Substitutions in an antibody Fv directed at a DUF1876 protein

The target was a DUF1876 domain-containing protein from Streptomycetaceae.

Target sequence: MPPAQATTRPRWHNLCMEHDGQLELYTAVAGQLKEAHARVRALQVPEGVRMALTRKLLVITAVAKHDLADAARRLEGFTTDLDEGRMPAEER

Starting antibody Fv, numbered sequentially along each chain: VH: QVQLVQSGAEVKKPGSSVKVSCKASGYSFKYHSMHWVRQAPGQGLEWMGEIYPFIDYADYNQRFKGRVTITADESTSTAYMELSSLRSEDTAVYYCARDIRFAKPSGLIWGQGTLVTVSS VL: DIVMTQTPLSLSVTPGQPASISCRSSQSLLEDDGFSILHWYLQKPGQSPQLLIYEVSNRFSGVPDRFSGSGSGTDFTLKISRVEAEDVGVYYCMQEYLLHYTFGQGTKLEIK

Predicted complex (target, then binder):
């Protein structure tokens, strides 16, 4: 566990500020988001569909800051939808 | 140890452009967002936009649509904000601010600010 | 667009007395999941803004416990239980909604 001297330590570099599986989950979610964005960029879909997919990933990114577990669940669902060919409605 | 060091003050003429740099150190630059916020003399804070380097995504306050471009260079851990078609009302201190995306505590850590003065 | 309205815009406080600053959003964010994302910053004279309170009520590291935040929906409050001279500056609320940030107008706090 991290030392008690949190007031002056670099917060993001101090992995011990998140003292449980949060850091591991954070790393997984961030890596999966990176790969999901790359996958969406490579998809052969109309641009409106690509925009909608990208927006879904950005919502997940926004959620991750405040509820990392919910972001992980949403990202799993997003990936499953892509794997099974389920696409959102086009954005205009 | 986390530092955001911005480029120096600039004096510009109306109609020109300015590009402000923000060099980050002491954290993993690519996995967090960088925001740009400006403050006109005697006024409040105005969010201009953000960039997420690891996904090459930038988004902007609609008030600046078409005039602002935010970019990042991961190899130098540097973010840039370019504002074009400058007007006198663009005179302000421009701040970069890093937000942690995937950890706590959330919130912005700010650079020292860059004064941009637009005058004829 | 979301508008964040702070009241008062200016506050003059005798040292040792309490202070309270309100921040109201024109639109409630995340109502369907009950989640509020609001932060408070202090900009001391001549300095960059610094984080005080994140996510409504959590004090940032090193922030004295005389600062507290509360609220939900559209109404949020920052309280200082006993104002000290070092607390002078401009206080801003900032609402984070998805990928956009909106600041309140600021509240200038002065010592009387």
């Amino acid at each position: 566990m991290p030392p008690a001297q949190a007031t002056t330590r670099p917060r993001w570099h101090n992995l011990c500020m998140e003292h449980d599986g949060q850091l591991e989950l954070y790393t997984a979610v961030a890596g999966q988001l990176k790969e999901a964005h790359a996958r969406v960029r490579a998809l052969q879909v109309p641009e409106g569909v690509r925009m909608a997919l990208t927006r879904k990933l950005l919502v997940i990114t926004a959620v991750a800051k405040h509820d990392l577990a919910d972001a992980a669940r949403r990202l799993e669902g997003f990936t499953t939808d892509l794997d099974e060919g389920r696409m959102p409605a086009e954005e205009r | 140890q986390v530092q955001l060091v911005q480029s120096g003050a600039e004096v510009k003429k109306p109609g020109s452009s300015v590009k402000v740099s923000c060099k980050a150190s002491g954290y993993s630059f690519k996995y967090h967002s960088m925001h740009w916020v400006r403050q006109a003399p005697g006024q409040g804070l105005e969010w201009m936009g953000e960039i997420y380097p690891f996904i090459d995504y930038a988004d902007y306050n609609q008030r600046f649509k078409g005039r602002v471009t935010i970019t990042a260079d991961e190899s130098t851990s540097t973010a840039y904000m370019e504002l074009s078609s400058l007007r006198s009302e663009d005179t302000a201190v421009y701040y970069c601010a890093r937000d942690i995306r995937f950890a706590k505590p959330s919130g912005l850590i700010w650079g020292q600010g860059t004064l941009v003065t637009v005058s004829s | 667009d979301i508008v964040m309205t702070q009241t008062p815009l200016s506050l003059s406080v005798t040292p040792g007395q309490p202070a309270s600053i309100s921040c109201r959003s024109s639109q409630s964010l995340l109502e369907d999941d009950g989640f509020s994302i609001l932060h408070w910053y202090l900009q001391k004279p001549g300095q960059s803004p610094q984080l005080l309170i994140y996510e409504v009520s959590n004090r940032f590291s090193g922030v004295p416990d005389r600062f507290s935040g509360s609220g939900s929906g559209t109404d949020f409050t920052l309280k200082i239980s006993r104002v000290e001279a070092e607390d002078v500056g401009v206080y801003y609320c900032m609402q984070e909604y998805l990928l956009h940030y909106t600041f309140g107008q600021g509240t200038k706090l002065e010592i009387k």

All structures and binding effects described here were predicted by computer, and none was measured.

Trial 1 combined the heavy-chain substitutions Y57R and I100M. Tyr57, in CDR-H2, had packed against target Leu58, while Ile100, in CDR-H3, had only grazed target Lys65. The variant scored below the starting design, which remained the running best. It could not be placed reliably on the target. A charged arginine may have been a poor partner for leucine, but the two substitutions were not separated.

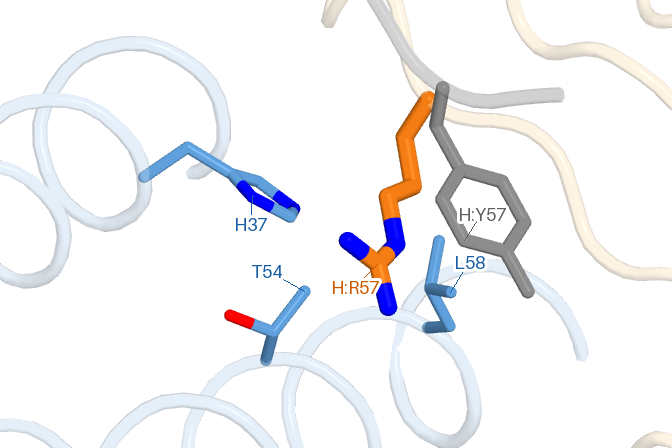
Heavy-chain Y57R near target His37, Thr54 and Leu58, with the old side chain in gray, the new one in orange and target residues in blue. These views use one predicted model apiece and draw its polar contacts as dashes; some don't hold up in repeat predictions, and the text doesn't count them.

Trial 2 reversed two charges through heavy-chain K30D and light-chain E96K. Lys30 of CDR-H1 had lain near the like-charged target Lys34, and Glu96 of CDR-L3 had packed against target Lys65 and formed a salt bridge with it. The pair underperformed in silico and gave no dependable binding geometry. Turning a salt bridge into a meeting of two lysines probably cost more than any relief near target Lys34 could repay.

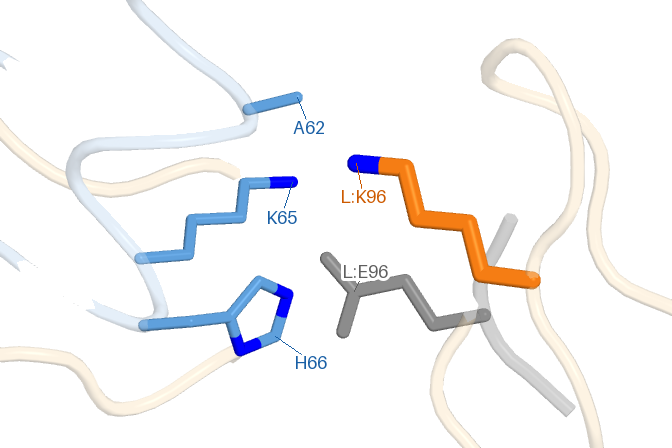
Light-chain E96K with target Ala62, Lys65 and His66.

In trial 3, heavy-chain I100K alone replaced the isoleucine that grazed target Lys65. The result was about level with the running best, and the substitution was not kept. The lysine made the same marginal contact, which suggested that this side chain contributed little to the interface.

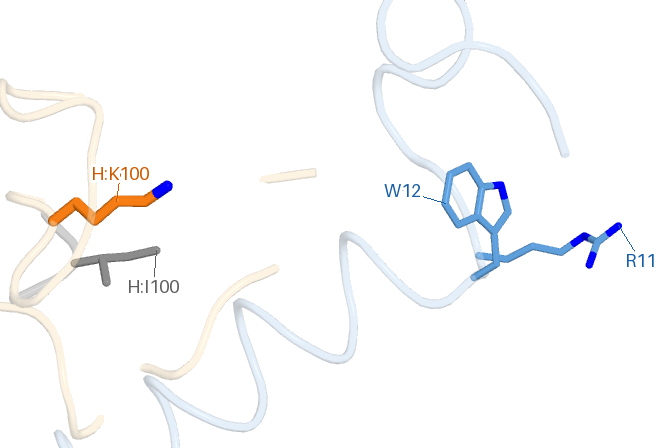
Heavy-chain I100K with target Arg11 and Trp12.

Trial 4 paired heavy-chain R101H with light-chain L98G. Arg101 of CDR-H3 had rested against target Lys65 despite their like charges, and their backbones had shared a hydrogen bond. Leu98 of CDR-L3 had brushed target Arg55. This design scored below the running best, and its position on the target was uncertain. Histidine may have fitted poorly, or glycine may have loosened the light-chain loop.

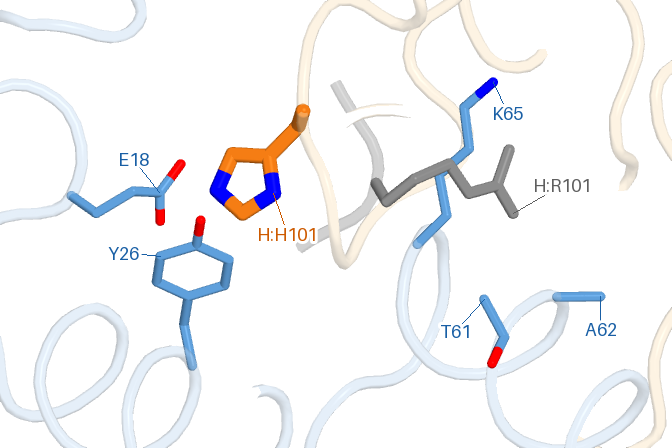
Heavy-chain R101H, overlaid on the earlier pose, with target Glu18, Tyr26, Thr61, Ala62 and Lys65.

Trial 5 introduced heavy-chain F102R and light-chain F60K. Phe102 of CDR-H3 had nestled among target Tyr26, Ala30, Leu33 and Ala64, whereas Phe60 of CDR-L2 had made no lasting contact. The variant roughly tied with the running best and was set aside. The antibody shifted, leaving heavy-chain Arg102 just touching target Leu23 and light-chain Lys60 still unengaged. Target Lys65 lost both its like-charge contact with heavy-chain Arg101 and its packing with light-chain Glu96. The contacts did not explain why removing so much hydrophobic packing was tolerated.

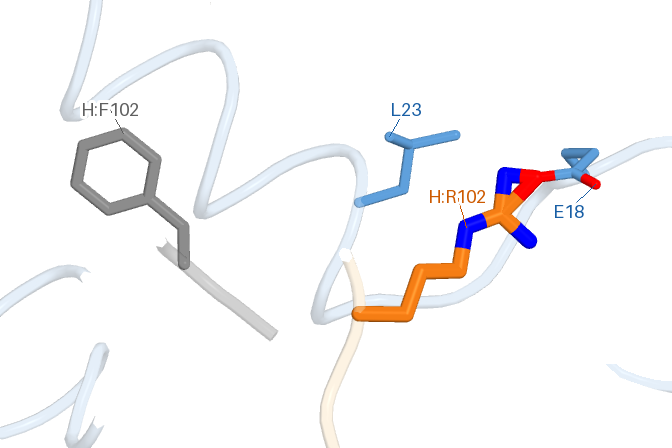
Heavy-chain F102R with target Glu18 and Leu23, the old binder overlaid on the new pose.

Trial 6 tested heavy-chain F54L with light-chain D33R. Phe54 of CDR-H2 had skimmed target Ala30, Leu33 and Lys34, and Asp33 of CDR-L1 had lacked a steady partner. The pair outperformed the starting design in silico, and both substitutions entered the running best. Heavy-chain Leu54 now packed against target Ala30, while light-chain Arg33 lightly touched target Ala62 and Val63. Light-chain Leu98 settled against target Arg55, and light-chain Glu96 lost its packing with target Lys65 but kept the salt bridge. The smaller leucine may have fitted the helix better than a flat ring, although either substitution could have supplied the gain.

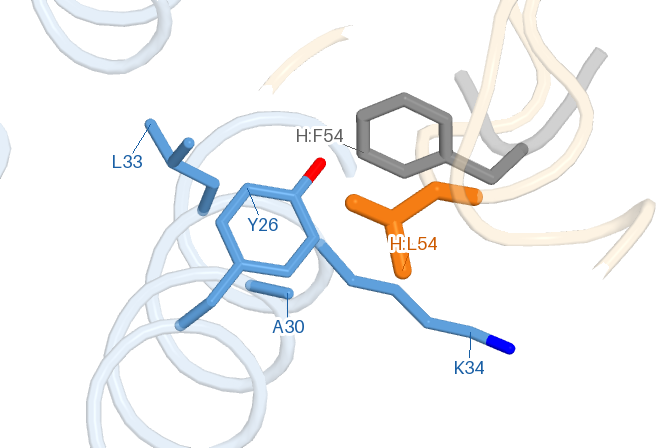
Heavy-chain F54L with target Tyr26, Ala30, Leu33 and Lys34.

Trial 7 made the single heavy-chain substitution D56G, removing a CDR-H2 aspartate that had only just reached target Arg41. It scored far below the running best, and no reliable complex emerged. So faint a contact hardly accounted for the loss. The aspartate may have helped shape the loop, which glycine would have left more flexible.

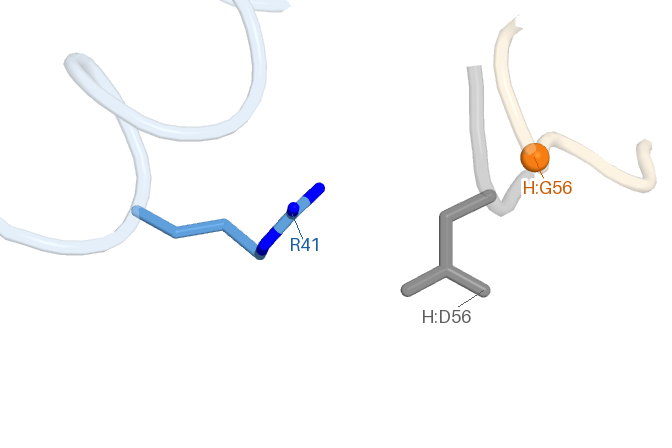
Heavy-chain D56G with target Arg41.

Trial 8 brought together heavy-chain S106A and light-chain F35N. Ser106 of CDR-H3 had lain against target Lys65, and Phe35 of CDR-L1 against target His66. The variant underperformed in silico, with no well-defined placement. Asparagine offers histidine much less packing surface than phenylalanine does, which was a plausible cause, though loss of the serine hydroxyl may also have mattered.

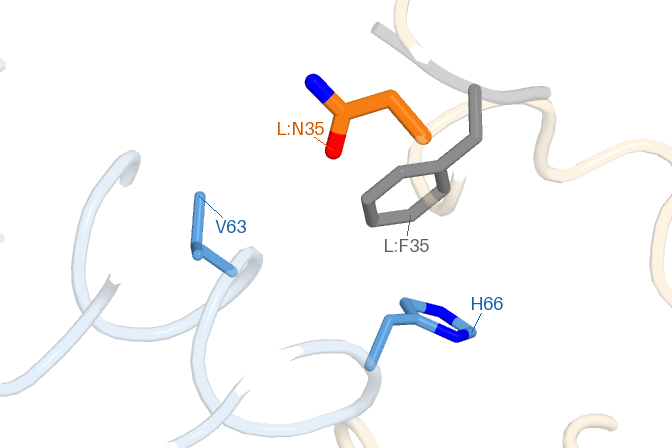
Light-chain F35N, overlaid on the earlier pose, with target Val63 and His66.

Trial 9 replaced two heavy-chain tyrosines through Y31M and Y52K. Tyr31 of CDR-H1 had packed against target Tyr26 and Ala30, while Tyr52 of CDR-H2 had by this stage only a light contact with target Thr61. The design scored far below the running best, and its contacts could not be assigned with confidence. It had probably suffered from losing aromatic surface, from bringing a positive charge toward target Lys65, or from both.

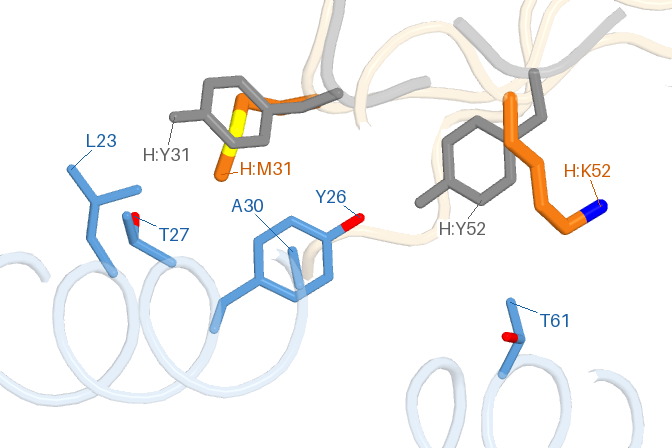
Heavy-chain Y31M and Y52K with target Leu23, Tyr26, Thr27, Ala30 and Thr61.

Trial 10 put two histidines into CDR-H3 with heavy-chain R101H and S106H. Both original residues had engaged target Lys65, Arg101 through a backbone hydrogen bond and Ser106 through packing. In silico, the variant underperformed the running best and lacked a trustworthy pose. Two rings may have crowded the space around the lysine. R101H had now appeared in two unsuccessful pairs, but its own effect remained unresolved.

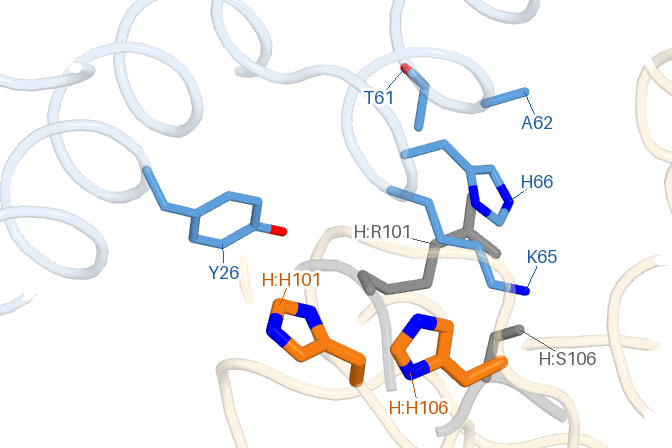
Heavy-chain R101H and S106H, overlaid on the earlier pose, with target Tyr26, Thr61, Ala62, Lys65 and His66.

In trial 11, the heavy chain received I55S and F102G. In the running best, Ile55 of CDR-H2 had packed against target Leu33 and His37, and Phe102 against target Tyr26. The pair underperformed by a wide margin in silico, and no clear binding mode was found. Since the phenylalanine had been replaceable in trial 5, loss of the isoleucine's packing or added flexibility from glycine seemed likelier causes than loss of the ring alone.

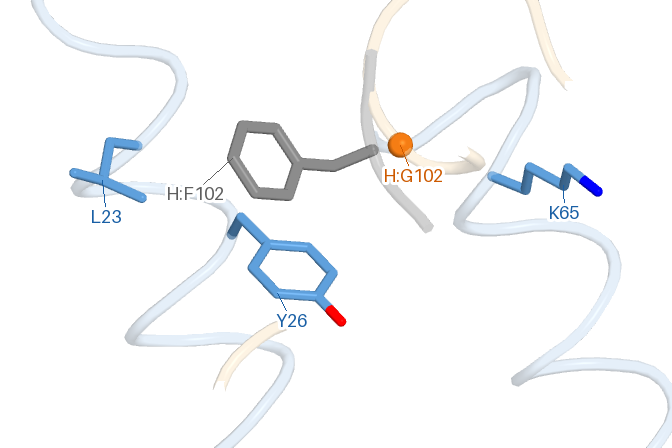
Heavy-chain F102G, overlaid on the earlier pose, with target Leu23, Tyr26 and Lys65.

Trial 12 altered the light chain with F35Y and E96R. Phe35 had packed against target His66, and Glu96 had formed a salt bridge with target Lys65. This variant scored far below the running best and could not be positioned reliably. As in trial 2, a positive side chain at light-chain position 96 probably repelled the target lysine, although the added tyrosine hydroxyl could not be excluded as a cause.

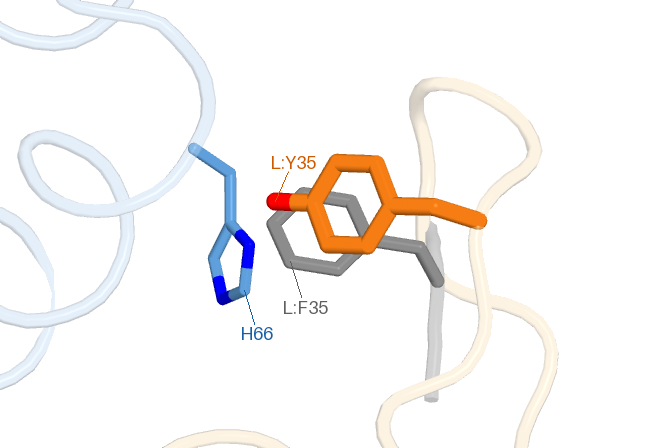
Light-chain F35Y with target His66.

Trial 13 shortened two heavy-chain residues through Y57V and K104G. Tyr57 had rested on target Leu58, while Lys104 of CDR-H3 had grazed target His66. The design far outperformed the running best in silico, and both substitutions were carried forward. In a shifted pose, heavy-chain Val57 packed against target His37 and Leu58, and heavy-chain Gly104 brushed target Lys65. That lysine gained a salt bridge with heavy-chain Glu50 and packing with heavy-chain Tyr52, and was no longer close to the charge of heavy-chain Arg101. Heavy-chain Tyr31 traded target Ala30 for Leu23, and heavy-chain Ile55 left target His37. A compact hydrophobic residue, the removal of a positive charge, or both may have let the antibody settle more favorably around the lysine.

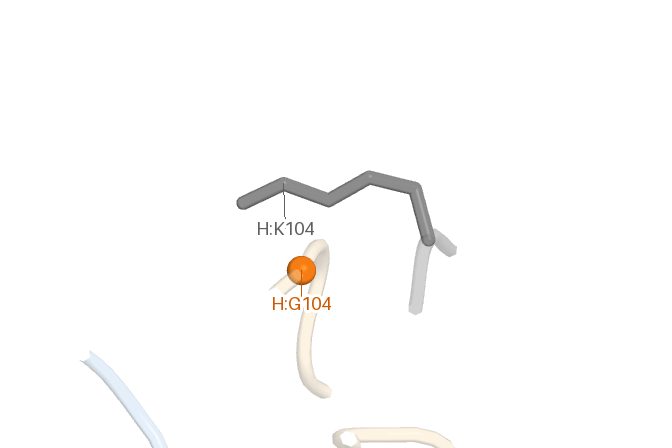
Heavy-chain K104G, the old binder overlaid on the new pose, with no target residue near enough to be drawn.

Trial 14 examined heavy-chain R101I alone. Arg101 had by then packed against target Lys65 and His66, forming hydrogen bonds to the lysine's backbone and to the histidine. The variant scored above the running best and replaced it. The pose moved again, and heavy-chain Ile101 packed against target Tyr26 and Lys65. Heavy-chain His35 gained a hydrogen bond to target Lys65, heavy-chain Ala103 made a backbone hydrogen bond to target Gln22, and heavy-chain Tyr31 lost its packing with target Tyr26. An uncharged, branched side chain apparently suited the tyrosine ring and the lysine's hydrocarbon stem, in a way that the more polar histidine may not have.

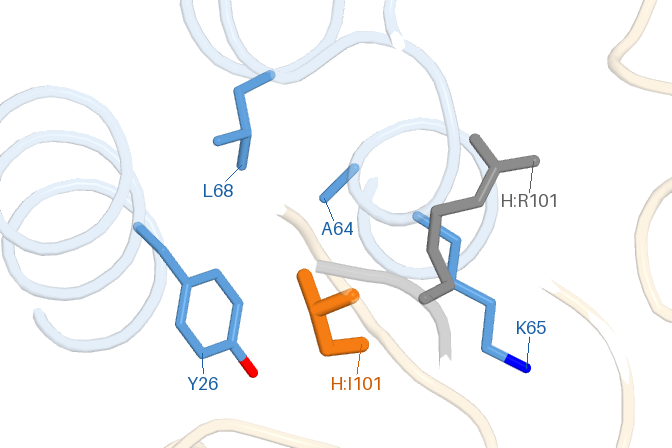
Heavy-chain R101I with target Tyr26, Ala64, Lys65 and Leu68, the old binder overlaid on the new pose.

Trial 15 introduced heavy-chain Y31W, where the tyrosine had packed against target Leu23. It scored far below the running best. Tryptophan reached target Leu23, Tyr26 and Thr27, and heavy-chain Ile55 picked up target Lys34 as the antibody moved. However, heavy-chain Ile101 lost target Tyr26, and heavy-chain Phe102 lost target Gln22 and Leu23. The larger ring seemed to have won its own contacts at the expense of more valuable ones in CDR-H3.

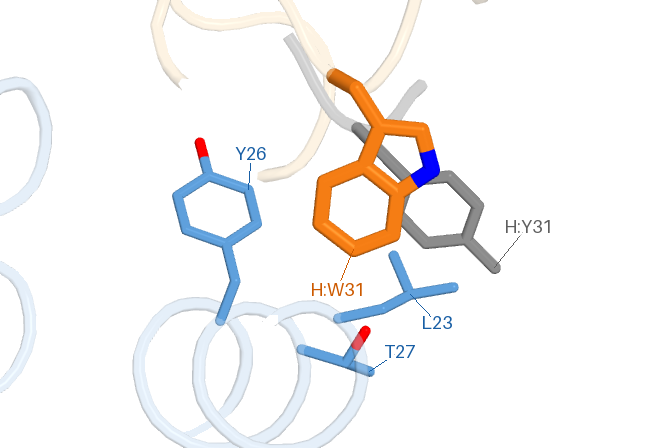
Heavy-chain Y31W with target Leu23, Tyr26 and Thr27.

Trial 16 combined heavy-chain S33T with light-chain E55D. Ser33 of CDR-H1 had lightly touched target Lys65, and Glu55 of CDR-L2 had packed against target Arg9. The pair greatly underperformed in silico. Heavy-chain Thr33 kept the faint contact, but the shorter light-chain Asp55 had no steady partner. With a change in pose, heavy-chain His35 lost its hydrogen bond to target Lys65, and heavy-chain Ile101 lost its packing with target Tyr26 and Lys65. New packing between heavy-chain Tyr31 and target Tyr26, and a backbone hydrogen bond between heavy-chain Gly104 and target Lys65, apparently did not compensate.

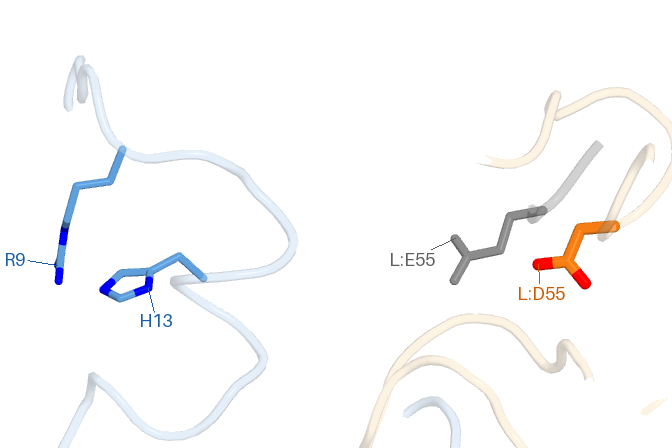
Light-chain E55D with target Arg9 and His13.

Trial 17 isolated heavy-chain S33T, again replacing the serine at the edge of target Lys65. On its own, it scored far below the running best. The threonine made no stable contact, and the antibody shifted. Light-chain Arg33 gained salt bridges to target Asp67 and Asp70, but heavy-chain His35, Ile55 and Phe102 lost their contacts with target Lys65, Thr61 and Gln22, respectively. One added methyl group was thus enough for a large predicted loss, perhaps because there was no room for branching beside the lysine site. The separate effect of light-chain E55D remained unknown.

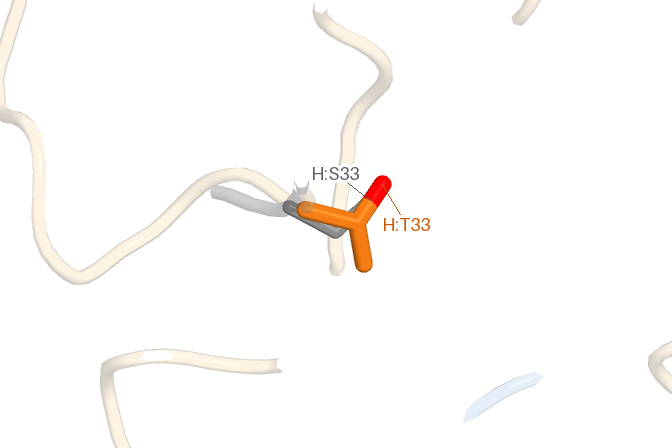
Heavy-chain S33T, the old binder overlaid on the new pose, with no target residue near enough to be drawn.

The best design overall came from trial 14. It carried heavy-chain F54L, Y57V, R101I and K104G together with light-chain D33R, scored far above the start, and had a confidently predicted interface.

Final design: VH: QVQLVQSGAEVKKPGSSVKVSCKASGYSFKYHSMHWVRQAPGQGLEWMGEIYPLIDVADYNQRFKGRVTITADESTSTAYMELSSLRSEDTAVYYCARDIIFAGPSGLIWGQGTLVTVSS VL: DIVMTQTPLSLSVTPGQPASISCRSSQSLLEDRGFSILHWYLQKPGQSPQLLIYEVSNRFSGVPDRFSGSGSGTDFTLKISRVEAEDVGVYYCMQEYLLHYTFGQGTKLEIK

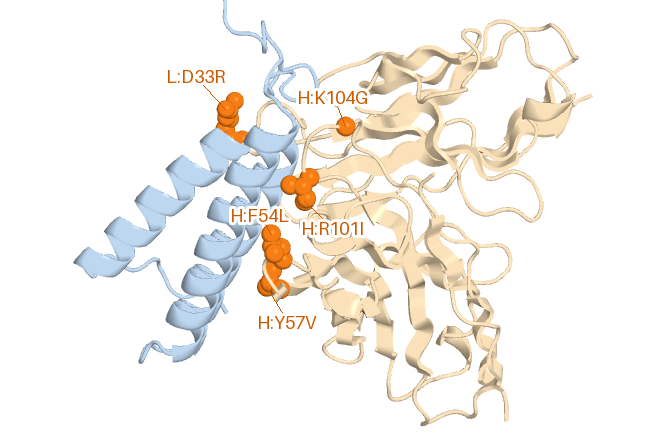
The whole final complex, with the target in pale blue, the binder in pale orange and side chains that differ from the start as orange spheres.

The predictions favored a binder that surrounded target Lys65 with complementary groups. Heavy-chain Glu50 and Asp99 supplied salt bridges, heavy-chain His35 and light-chain Tyr101 supplied hydrogen bonds, and heavy-chain Tyr52 and Ile101 supplied uncharged packing. Beside it, target His66 lay against the hydrophobic light-chain Phe35 and Ile37 and formed a hydrogen bond with the acidic light-chain Glu96.

Along the target helices, the models favored aliphatic side chains at heavy-chain positions 54, 55 and 57, which together covered target Tyr26, Ala30, Leu33, His37, Leu58 and Thr61. Light-chain Leu99 extended this packing to target Val59. The aromatic heavy-chain Phe102 spread across target His19, Gln22, Leu23 and Tyr26, with heavy-chain Tyr31 also meeting that leucine.

For predicted affinity, the clearest things to avoid in the heavy chain were tryptophan at position 31, threonine in place of Ser33 and glycine in place of Asp56. Paired substitutions also argued, less directly, against a positive charge at light-chain position 96, arginine at heavy-chain position 57 and histidine at heavy-chain position 101. Overall, the predictions favored compact hydrophobic contacts around an acidic, uncrowded site for target Lys65.